# Side-chain replacements in a nanobody against a cyanobacterial GST C-terminal domain protein

The site on this GST C-terminal domain-containing protein from Cyanophyceae poses a mixed chemical problem. A helix presents aliphatic side chains among charged and polar ones, beside a loop rich in glycine and serine. A binder must cover the nonpolar surface while compensating any polar groups that it takes out of water.

Target sequence: MLPSDAKDLAIVGMVELATNELLPATVPLSPVMLGLSAGDPEKIEQALQKISIVLKFFESLLDERPFFGSENITLAEPLAGTVLPWLPRGGVSLSGYPKLNAWCDRIQARPSWQATEATPEIMEAFKSSPMIARMAAAQNS

Starting nanobody, numbered sequentially along its chain: EVQLVESGGGVVQPGGSLRLSCVASRIDVRDYNMAWYRQTPGNQRDWLATIMVNDIPLYADSVKGRFTVSRDNAKNTVYLQMNSLRPEDTALYYCRDIDLDYWGQGTLVTVSS

Folding the sequences together gives this model.
């Protein structure tokens, strides 16, 4: 279910922006993530520092609820789930971000944590929301 | 509060070796990317080496082949083994937790010619 509250819906939007910031920062980690090589050490060192800044922001977007801005899975989960659970494979530590780390554990523990996990009720709310249509269009462009 | 305490610095002749230690408290070094830096007067801190959480070591070109970073999780300690030391390695050496951005107080290494 998507949050109806404007503040909580804005949190979902900020997850998209943070994900867009995070993805380019992970590029130097790709050889490590794929198990191909050690990569470029100077670029990896810089990437770890940039990623930690973005992870602090993700951590700040989580409250007592299990998902971003909601008690239930929203669009934030498939968006951030494309990158956050993979970061440890590249050498990124989530230990300093306990809410985010727990979030990653919850996402990975679900049998279908991919973008198609949404319930039929959530998918119908998603398709009818103008905010969601703009977010989906931004991802596809 | 996280504390990082470096030790093992001292005076050594060119070509000599030293092993620096960084003992951590309030964190488990196994769970963080831990790094070594050094600083000479009037200059910024230079990155030297990082031991990543996946145990892949990273080295700056200036020390690759001479320095080795490692950790001992049981002792909660990160090491920097420095071999073939040169006078230009004279500096204050710092341990850093990259993820949390905590620094130690530093340990002085002097390579006297």
């Amino acid at each position: 279910m998507l949050p109806s509250d404007a503040k909580d819906l804005a949190i979902v939007g900020m997850v998209e922006l943070a994900t867009n910031e995070l993805l380019p920062a992970t590029v130097p980690l790709s050889p490590v993530m794929l198990g191909l090589s050690a990569g470029d050490p100077e670029k990896i060192e810089q990437a770890l520092q940039k990623i930690s800044i973005v992870l602090k922001f993700f951590e700040s977007l989580l409250d007592e609820r299990p998902f971003f801005g909601s008690e239930n899975i929203t669009l934030a989960e498939p968006l951030a789930g494309t990158v956050l659970p993979w970061l440890p494979r590249g050498g990124v530590s989530l230990s300093g971000y306990p809410k985010l780390n727990a979030w990653c554990d919850r996402i990975q523990a679900r049998p279908s944590w991919q973008a198609t996990e949404a319930t039929p009720e959530i998918m119908e709310a998603f398709k009818s929301s103008p905010m969601i249509a703009r977010m989906a269009a931004a991802q596809n462009s | 509060e996280v504390q990082l305490v470096e030790s093992g610095g001292g005076v050594v002749q060119p070509g000599g070796s030293l092993r620096l230690s960084c003992v951590a408290s309030r964190i488990d070094v196994r769970d963080y990317n831990m790094a070594w830096y050094r600083q000479t007067p009037g200059n910024q801190r230079d990155w030297l080496a990082t031991i990543m959480v996946n145990d892949i070591p990273l080295y700056a070109d200036s020390v690759k082949g001479r320095f080795t970073v490692s950790r001992d999780n049981a002792k909660n300690t990160v090491y920097l083994q420095m071999n073939s030391l040169r006078p230009e390695d004279t500096a204050l050496y710092y341990c850093r937790d990259i993820d949390l951005d905590y620094w130690g107080q530093g340990t002085l290494v002097t390579v006297s010619s």

All structures and effects on binding come from computation rather than experiment. Each round alters the best design so far, and only improvements are carried forward.

## Round 1: Val53→Glu

Val53, in the binder's CDR2, rests against Gly91 of the target loop. The Val53→Glu variant's predicted affinity is lower than that of the starting design. Glutamate reaches target Ser93 as well as Gly91, but binder Tyr32 and Met52 lose their packing against the loop, which may outweigh the added contact.

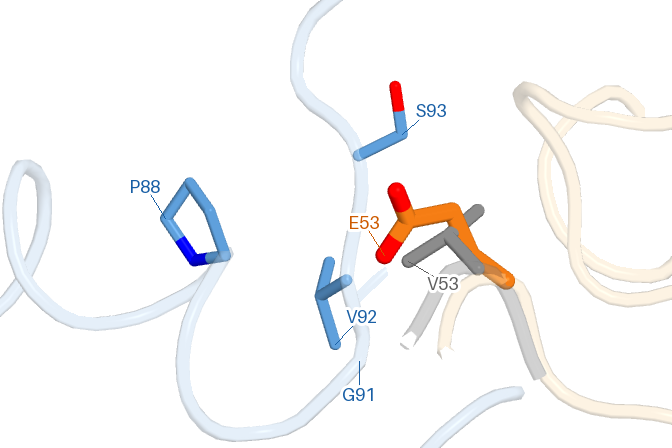
Val53→Glu, with the old side chain in gray, the new one in orange and target Pro88, Gly91, Val92 and Ser93 in blue. The close-ups each come from a single predicted structure, whose polar contacts are dashed; the discussion ignores those that don't recur across predictions.

## Round 2: Asn54→Asp/Ile98→Met

Binder Asn54 only grazes the target around Gly90, while Ile98 in CDR3 lies against target Leu48 and Gln49. Together, the replacements make the predicted interaction far weaker. The complex cannot be modelled reliably, so contacts offer no explanation and neither change can be singled out.

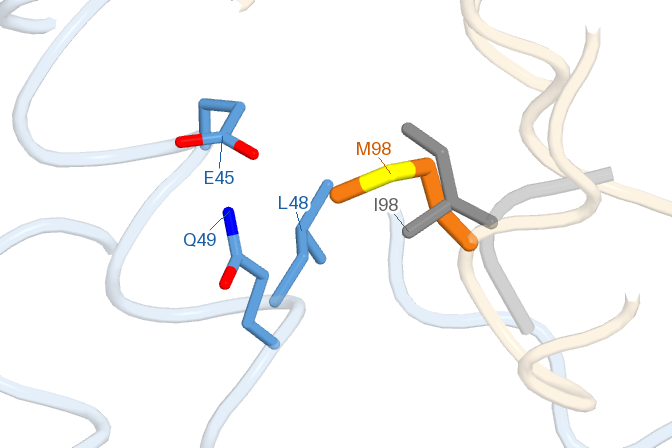
Ile98→Met with target Glu45, Leu48 and Gln49.

## Round 3: Met52→Leu

Met52 in CDR2 spans target Ile44 on the helix and Gly91 on the loop. With leucine here, the nanobody is expected to bind more weakly than the starting design. Leu52 merely brushes target Leu48 and Gly91, and binder Asn33 loses its packing with Leu48. The shorter, branched side chain probably cannot bridge helix and loop.

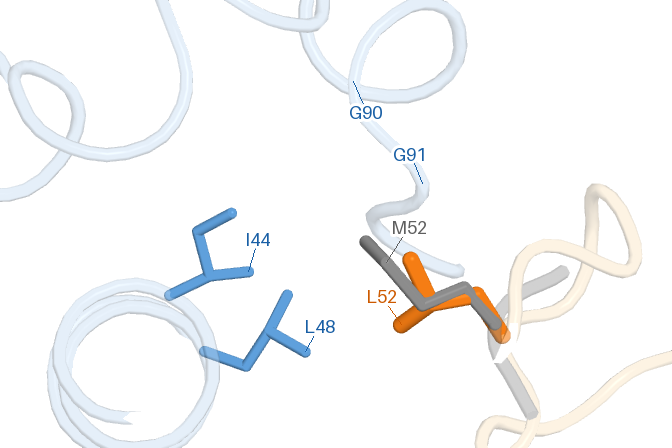
Met52→Leu with target Ile44, Leu48, Gly90 and Gly91.

## Round 4: Val53→Ala

This replacement trims the binder valine that contacts target Gly91. The variant's computed affinity is lower. Alanine scarcely reaches the loop, and although binder Asn54 settles against Gly91, binder Tyr32 leaves target Ser95. A lone methyl group seems too small for this space.

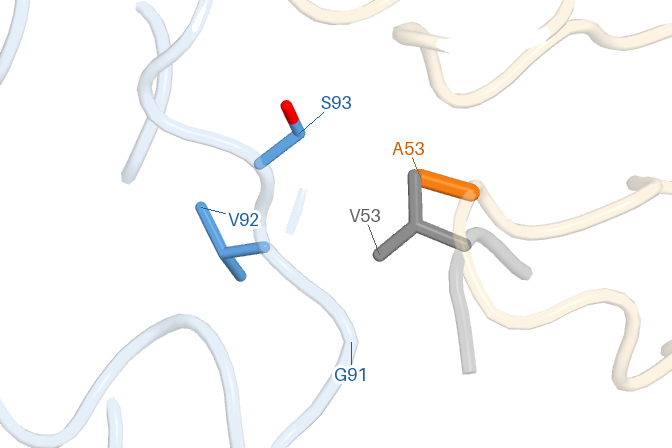
Val53→Ala with target Gly91, Val92 and Ser93.

## Round 5: Ile98→Ser

Binder Ile98 sits on the target helix at Leu48 and Gln49. Relative to the starting design, serine makes the predicted interaction stronger, and it is carried forward.

Ser98 still contacts Leu48 and adds a hydrogen bond to target Glu45. Binder Arg96 forms a salt bridge with that same glutamate, and the backbone of binder Leu100 bonds to target Lys56. In exchange, binder Trp47 loses its bond to Glu45, and binder Met52 leaves target Ile44. A small hydroxyl side chain plausibly suits the carboxylate's surroundings better than a bulky hydrocarbon does.

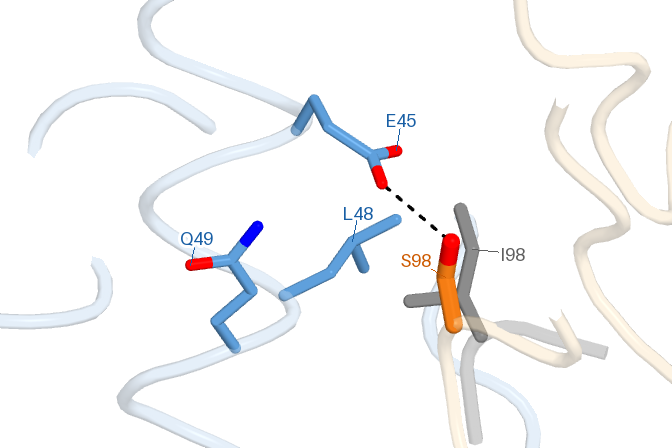
Ile98→Ser with target Glu45, Leu48 and Gln49.

## Round 6: Val53→Thr

Threonine puts a hydroxyl in place of one methyl of the valine beside target Gly91. This binder is predicted to bind more weakly than the best design so far. Thr53 hydrogen-bonds to the Gly91 backbone and contacts target Ser93, but binder Asp99 trades its contacts with target Ser93 and Tyr97 for a bond to Ser52. Such rearrangements may cost more than the hydroxyl supplies.

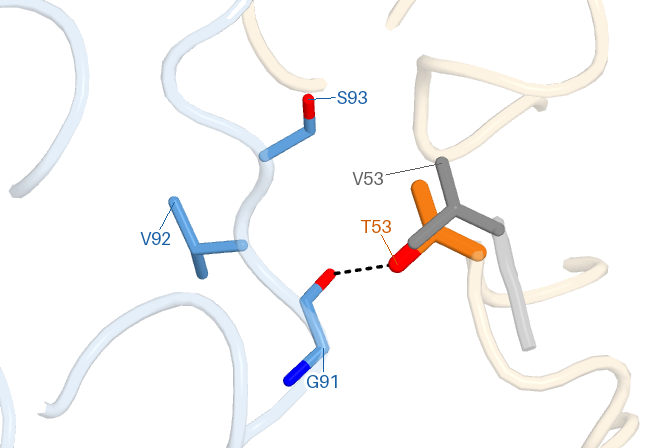
Val53→Thr with target Gly91, Val92 and Ser93.

## Round 7: Asp101→Asn

Asp101 in CDR3 makes only glancing contact with target Lys56. The neutral variant's modelled affinity is about the same, and aspartate stays. Asn101 remains at the fringe, near target Ser52 and Lys56, which suggests that the charge contributes little in this design.

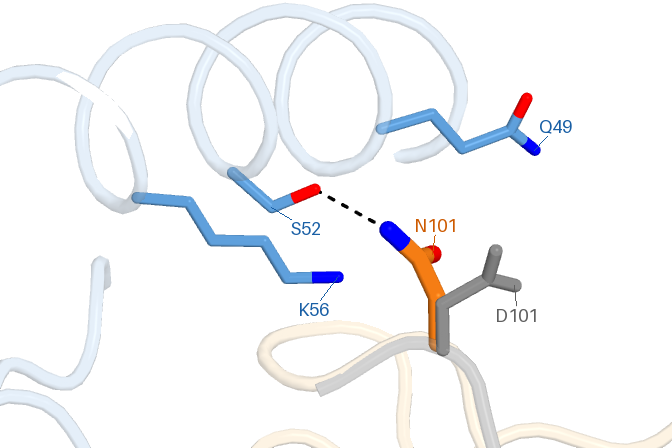
Asp101→Asn with target Gln49, Ser52 and Lys56.

## Round 8: Val53→Gln

A long amide side chain replaces the compact valine lying on target Gly91. The change makes the computed interaction far weaker. Gln53 keeps that contact and bonds to the backbone of target Ser93, while binder Met52 comes off target Leu48. As with glutamate, extra length may disturb neighboring packing, though the contacts hardly explain so large a loss.

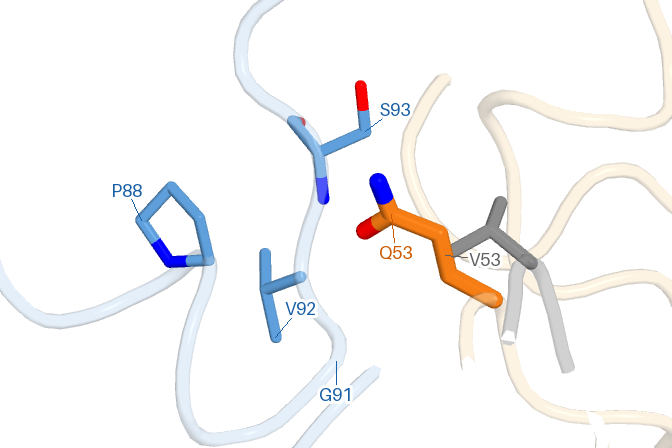
Val53→Gln with target Pro88, Gly91, Val92 and Ser93.

## Round 9: Asp99→Ser

Asp99 in CDR3 touches target Ser93 and bonds through its backbone to target Tyr97. With serine here, the nanobody is expected to bind far more weakly. Ser99 is almost disengaged, and binder Arg96 loses both its salt bridge to target Glu45 and its packing with Gln49. The larger, acidic residue may help hold CDR3 in position.

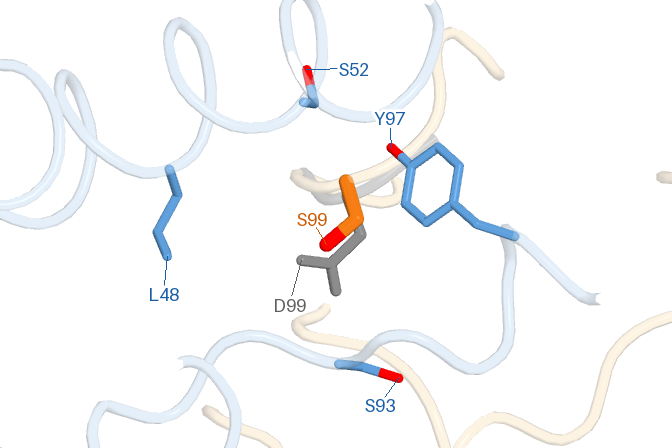
Asp99→Ser with target Leu48, Ser52, Ser93 and Tyr97.

## Round 10: Tyr59→Phe

Binder Tyr59 lies just within reach of target Pro41. Without its hydroxyl, predicted affinity is essentially unchanged, and tyrosine stays. Phe59 is equally peripheral, so the hydroxyl appears to play no part in the interface.

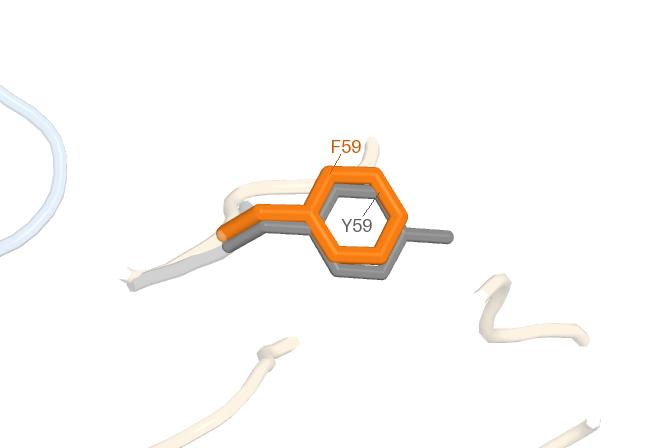
Tyr59→Phe, with no target residue close enough to be drawn.

## Round 11: Asn33→Ser

Asn33 in CDR1 leans on target Leu48 and hydrogen-bonds to the backbone of target Gly91. Serine makes the modelled interaction far weaker. The hydrogen bond survives, but neither Ser33 nor binder Met52 now covers Leu48. Burial of this leucine therefore seems to be an important job of position 33.

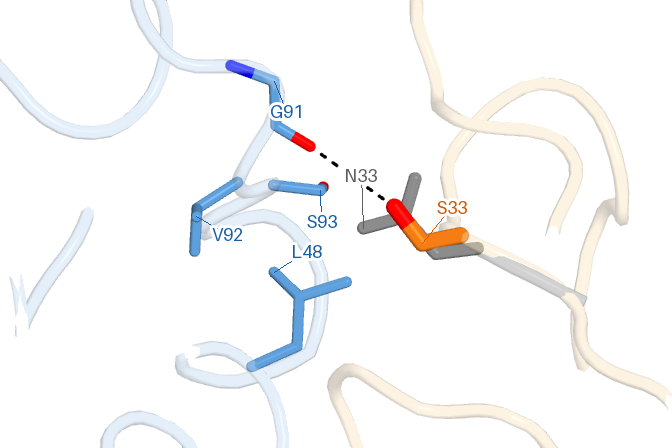
Asn33→Ser with target Leu48, Gly91, Val92 and Ser93.

## Round 12: Asp31→Tyr/Asp99→Glu

The backbone of binder Asp31 bonds to target Ser93, and binder Asp99 engages target Ser93 and Tyr97. The double variant is predicted to bind far more weakly than the best design so far. Tyr31 keeps its backbone bond and adds contact with target Ser95, whereas Glu99 leaves the loop for target Ser52. Losing those loop contacts may matter, but the two replacements cannot be separated here.

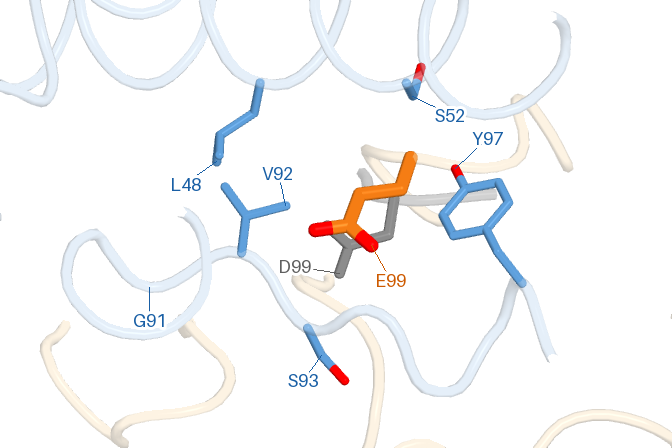
Asp99→Glu with target Leu48, Ser52, Ser93 and Tyr97 among the surrounding residues.

## Round 13: Asn33→Pro/Val53→Thr

Binder Asn33 and Val53 both meet target Gly91, and Asn33 also covers target Leu48. This variant's computed affinity is higher, and both replacements join Ser98 in the best design so far.

Pro33 preserves the packing on Leu48 but cannot donate a hydrogen bond. Thr53 now bonds to Gly91 through both backbone and hydroxyl, and also to the backbone of target Ser93. Binder Asp31 shifts from Ser93 to target Ser95 and Gly96. Threonine alone is unfavorable in round 6, so the pair may divide the work, with proline covering the leucine and threonine satisfying the loop. Proline alone is untested.

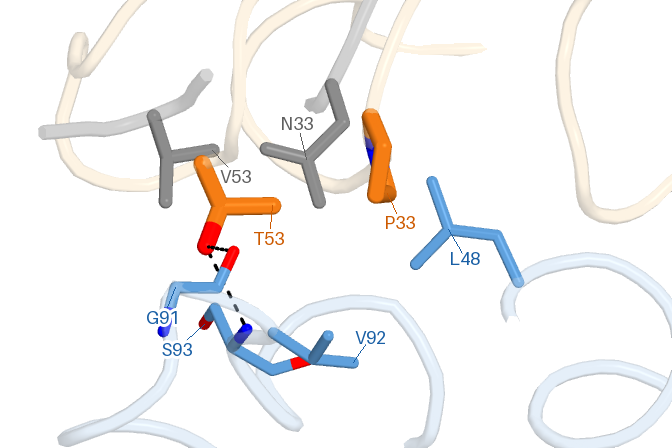
Asn33→Pro/Val53→Thr with target Leu48, Gly91, Val92 and Ser93.

## Round 14: Asp99→Glu

In the updated design, binder Asp99 bonds to target Ser52 and lies against Lys56. Glutamate makes the predicted interaction stronger and is retained.

Glu99 contacts target Leu48 and Ser52, bonding to Ser52 through its backbone and to target Tyr97 through its side chain. Binder Ser98 also picks up bonds to target Glu45 and Gln49. The extra methylene probably lets one residue engage both helix and loop. The contrast with round 12 could reflect Tyr31 there or Pro33 and Thr53 here.

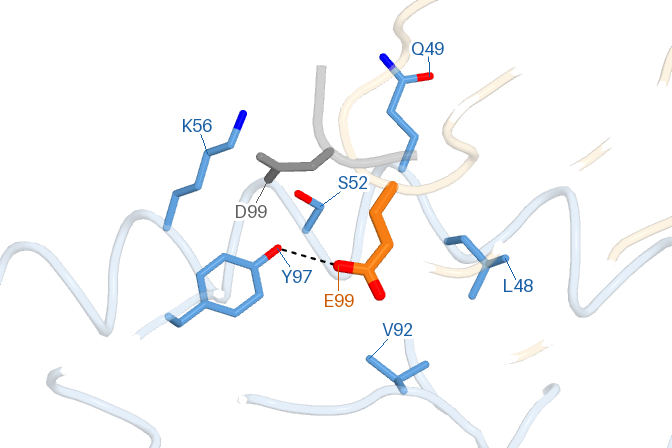
Asp99→Glu with target Leu48, Gln49, Ser52, Lys56, Val92 and Tyr97.

## Round 15: Leu58→Glu

Leu58 in CDR2 covers target Pro41 and Ile44. With glutamate here, the nanobody is expected to bind far more weakly. No dependable model of the complex emerges, but placing a carboxylate against this nonpolar patch is a likely cause.

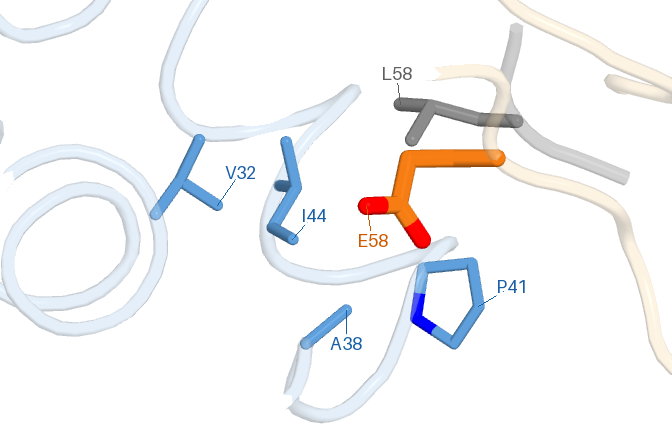
Leu58→Glu with target Val32, Ala38, Pro41 and Ile44.

## Round 16: Asp31→Arg/Glu99→Arg

Two binder charges are reversed: Asp31, beside target Ser95 and Gly96, and Glu99, beside target Leu48, Ser52 and Tyr97. Predicted affinity is lower than that of the best design so far. Arg31 keeps similar contacts, but Arg99 retains only packing with Ser52, and binder Ser98 loses its bonds to the helix. This hints at a disturbed CDR3, although neither replacement is tested alone.

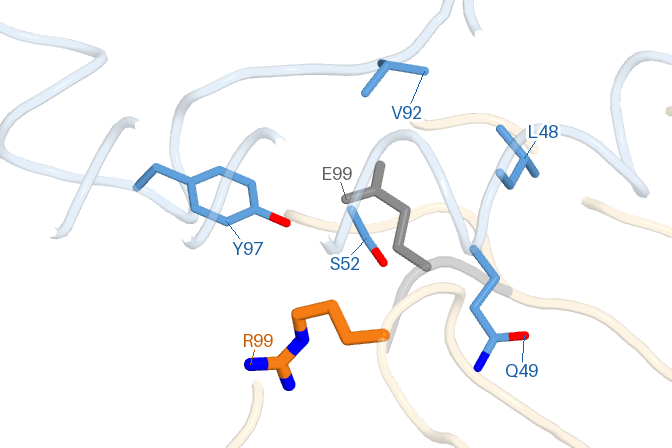
Glu99→Arg with target Leu48, Gln49, Ser52, Val92 and Tyr97.

## What the target wants from a binder

The best design overall comes from round 14. It carries Asn33→Pro/Val53→Thr/Ile98→Ser/Asp99→Glu, has a confidently modelled interface and is predicted to bind far more strongly than the starting nanobody.

Final sequence: EVQLVESGGGVVQPGGSLRLSCVASRIDVRDYPMAWYRQTPGNQRDWLATIMTNDIPLYADSVKGRFTVSRDNAKNTVYLQMNSLRPEDTALYYCRDSELDYWGQGTLVTVSS

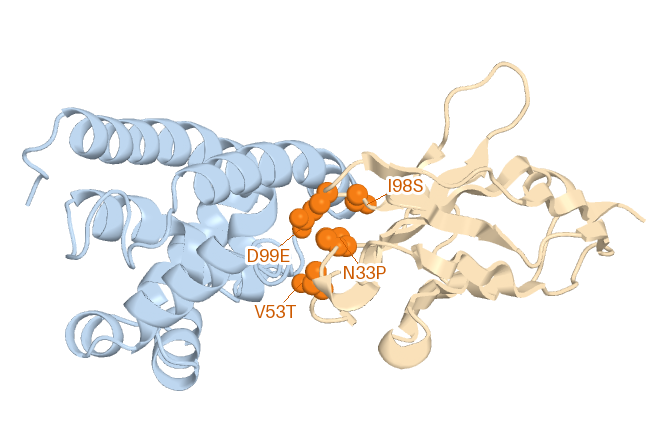
The final complex, with the target in pale blue, the binder in pale orange and the replaced side chains as orange spheres.

Along the helix, the predictions favor nonpolar cover for target Pro41, Ile44 and Leu48, supplied by binder Pro33, Trp47, Met52 and Leu58. They favor polar partners for target Glu45, namely binder Tyr37, Thr50, Arg96 and a small hydroxyl side chain at position 98. Along the loop, they favor binder Thr53, when paired with Pro33, to bond to the exposed backbone. In that setting, glutamate at binder position 99 has the reach to engage target Tyr97.

The predictions disfavor a carboxylate at binder position 58, leucine at 52, serine at 33 or 99, and either alanine or a long polar side chain at 53. They also caution against adding a hydrogen bond at the expense of neighboring contacts, particularly the packing over target Leu48.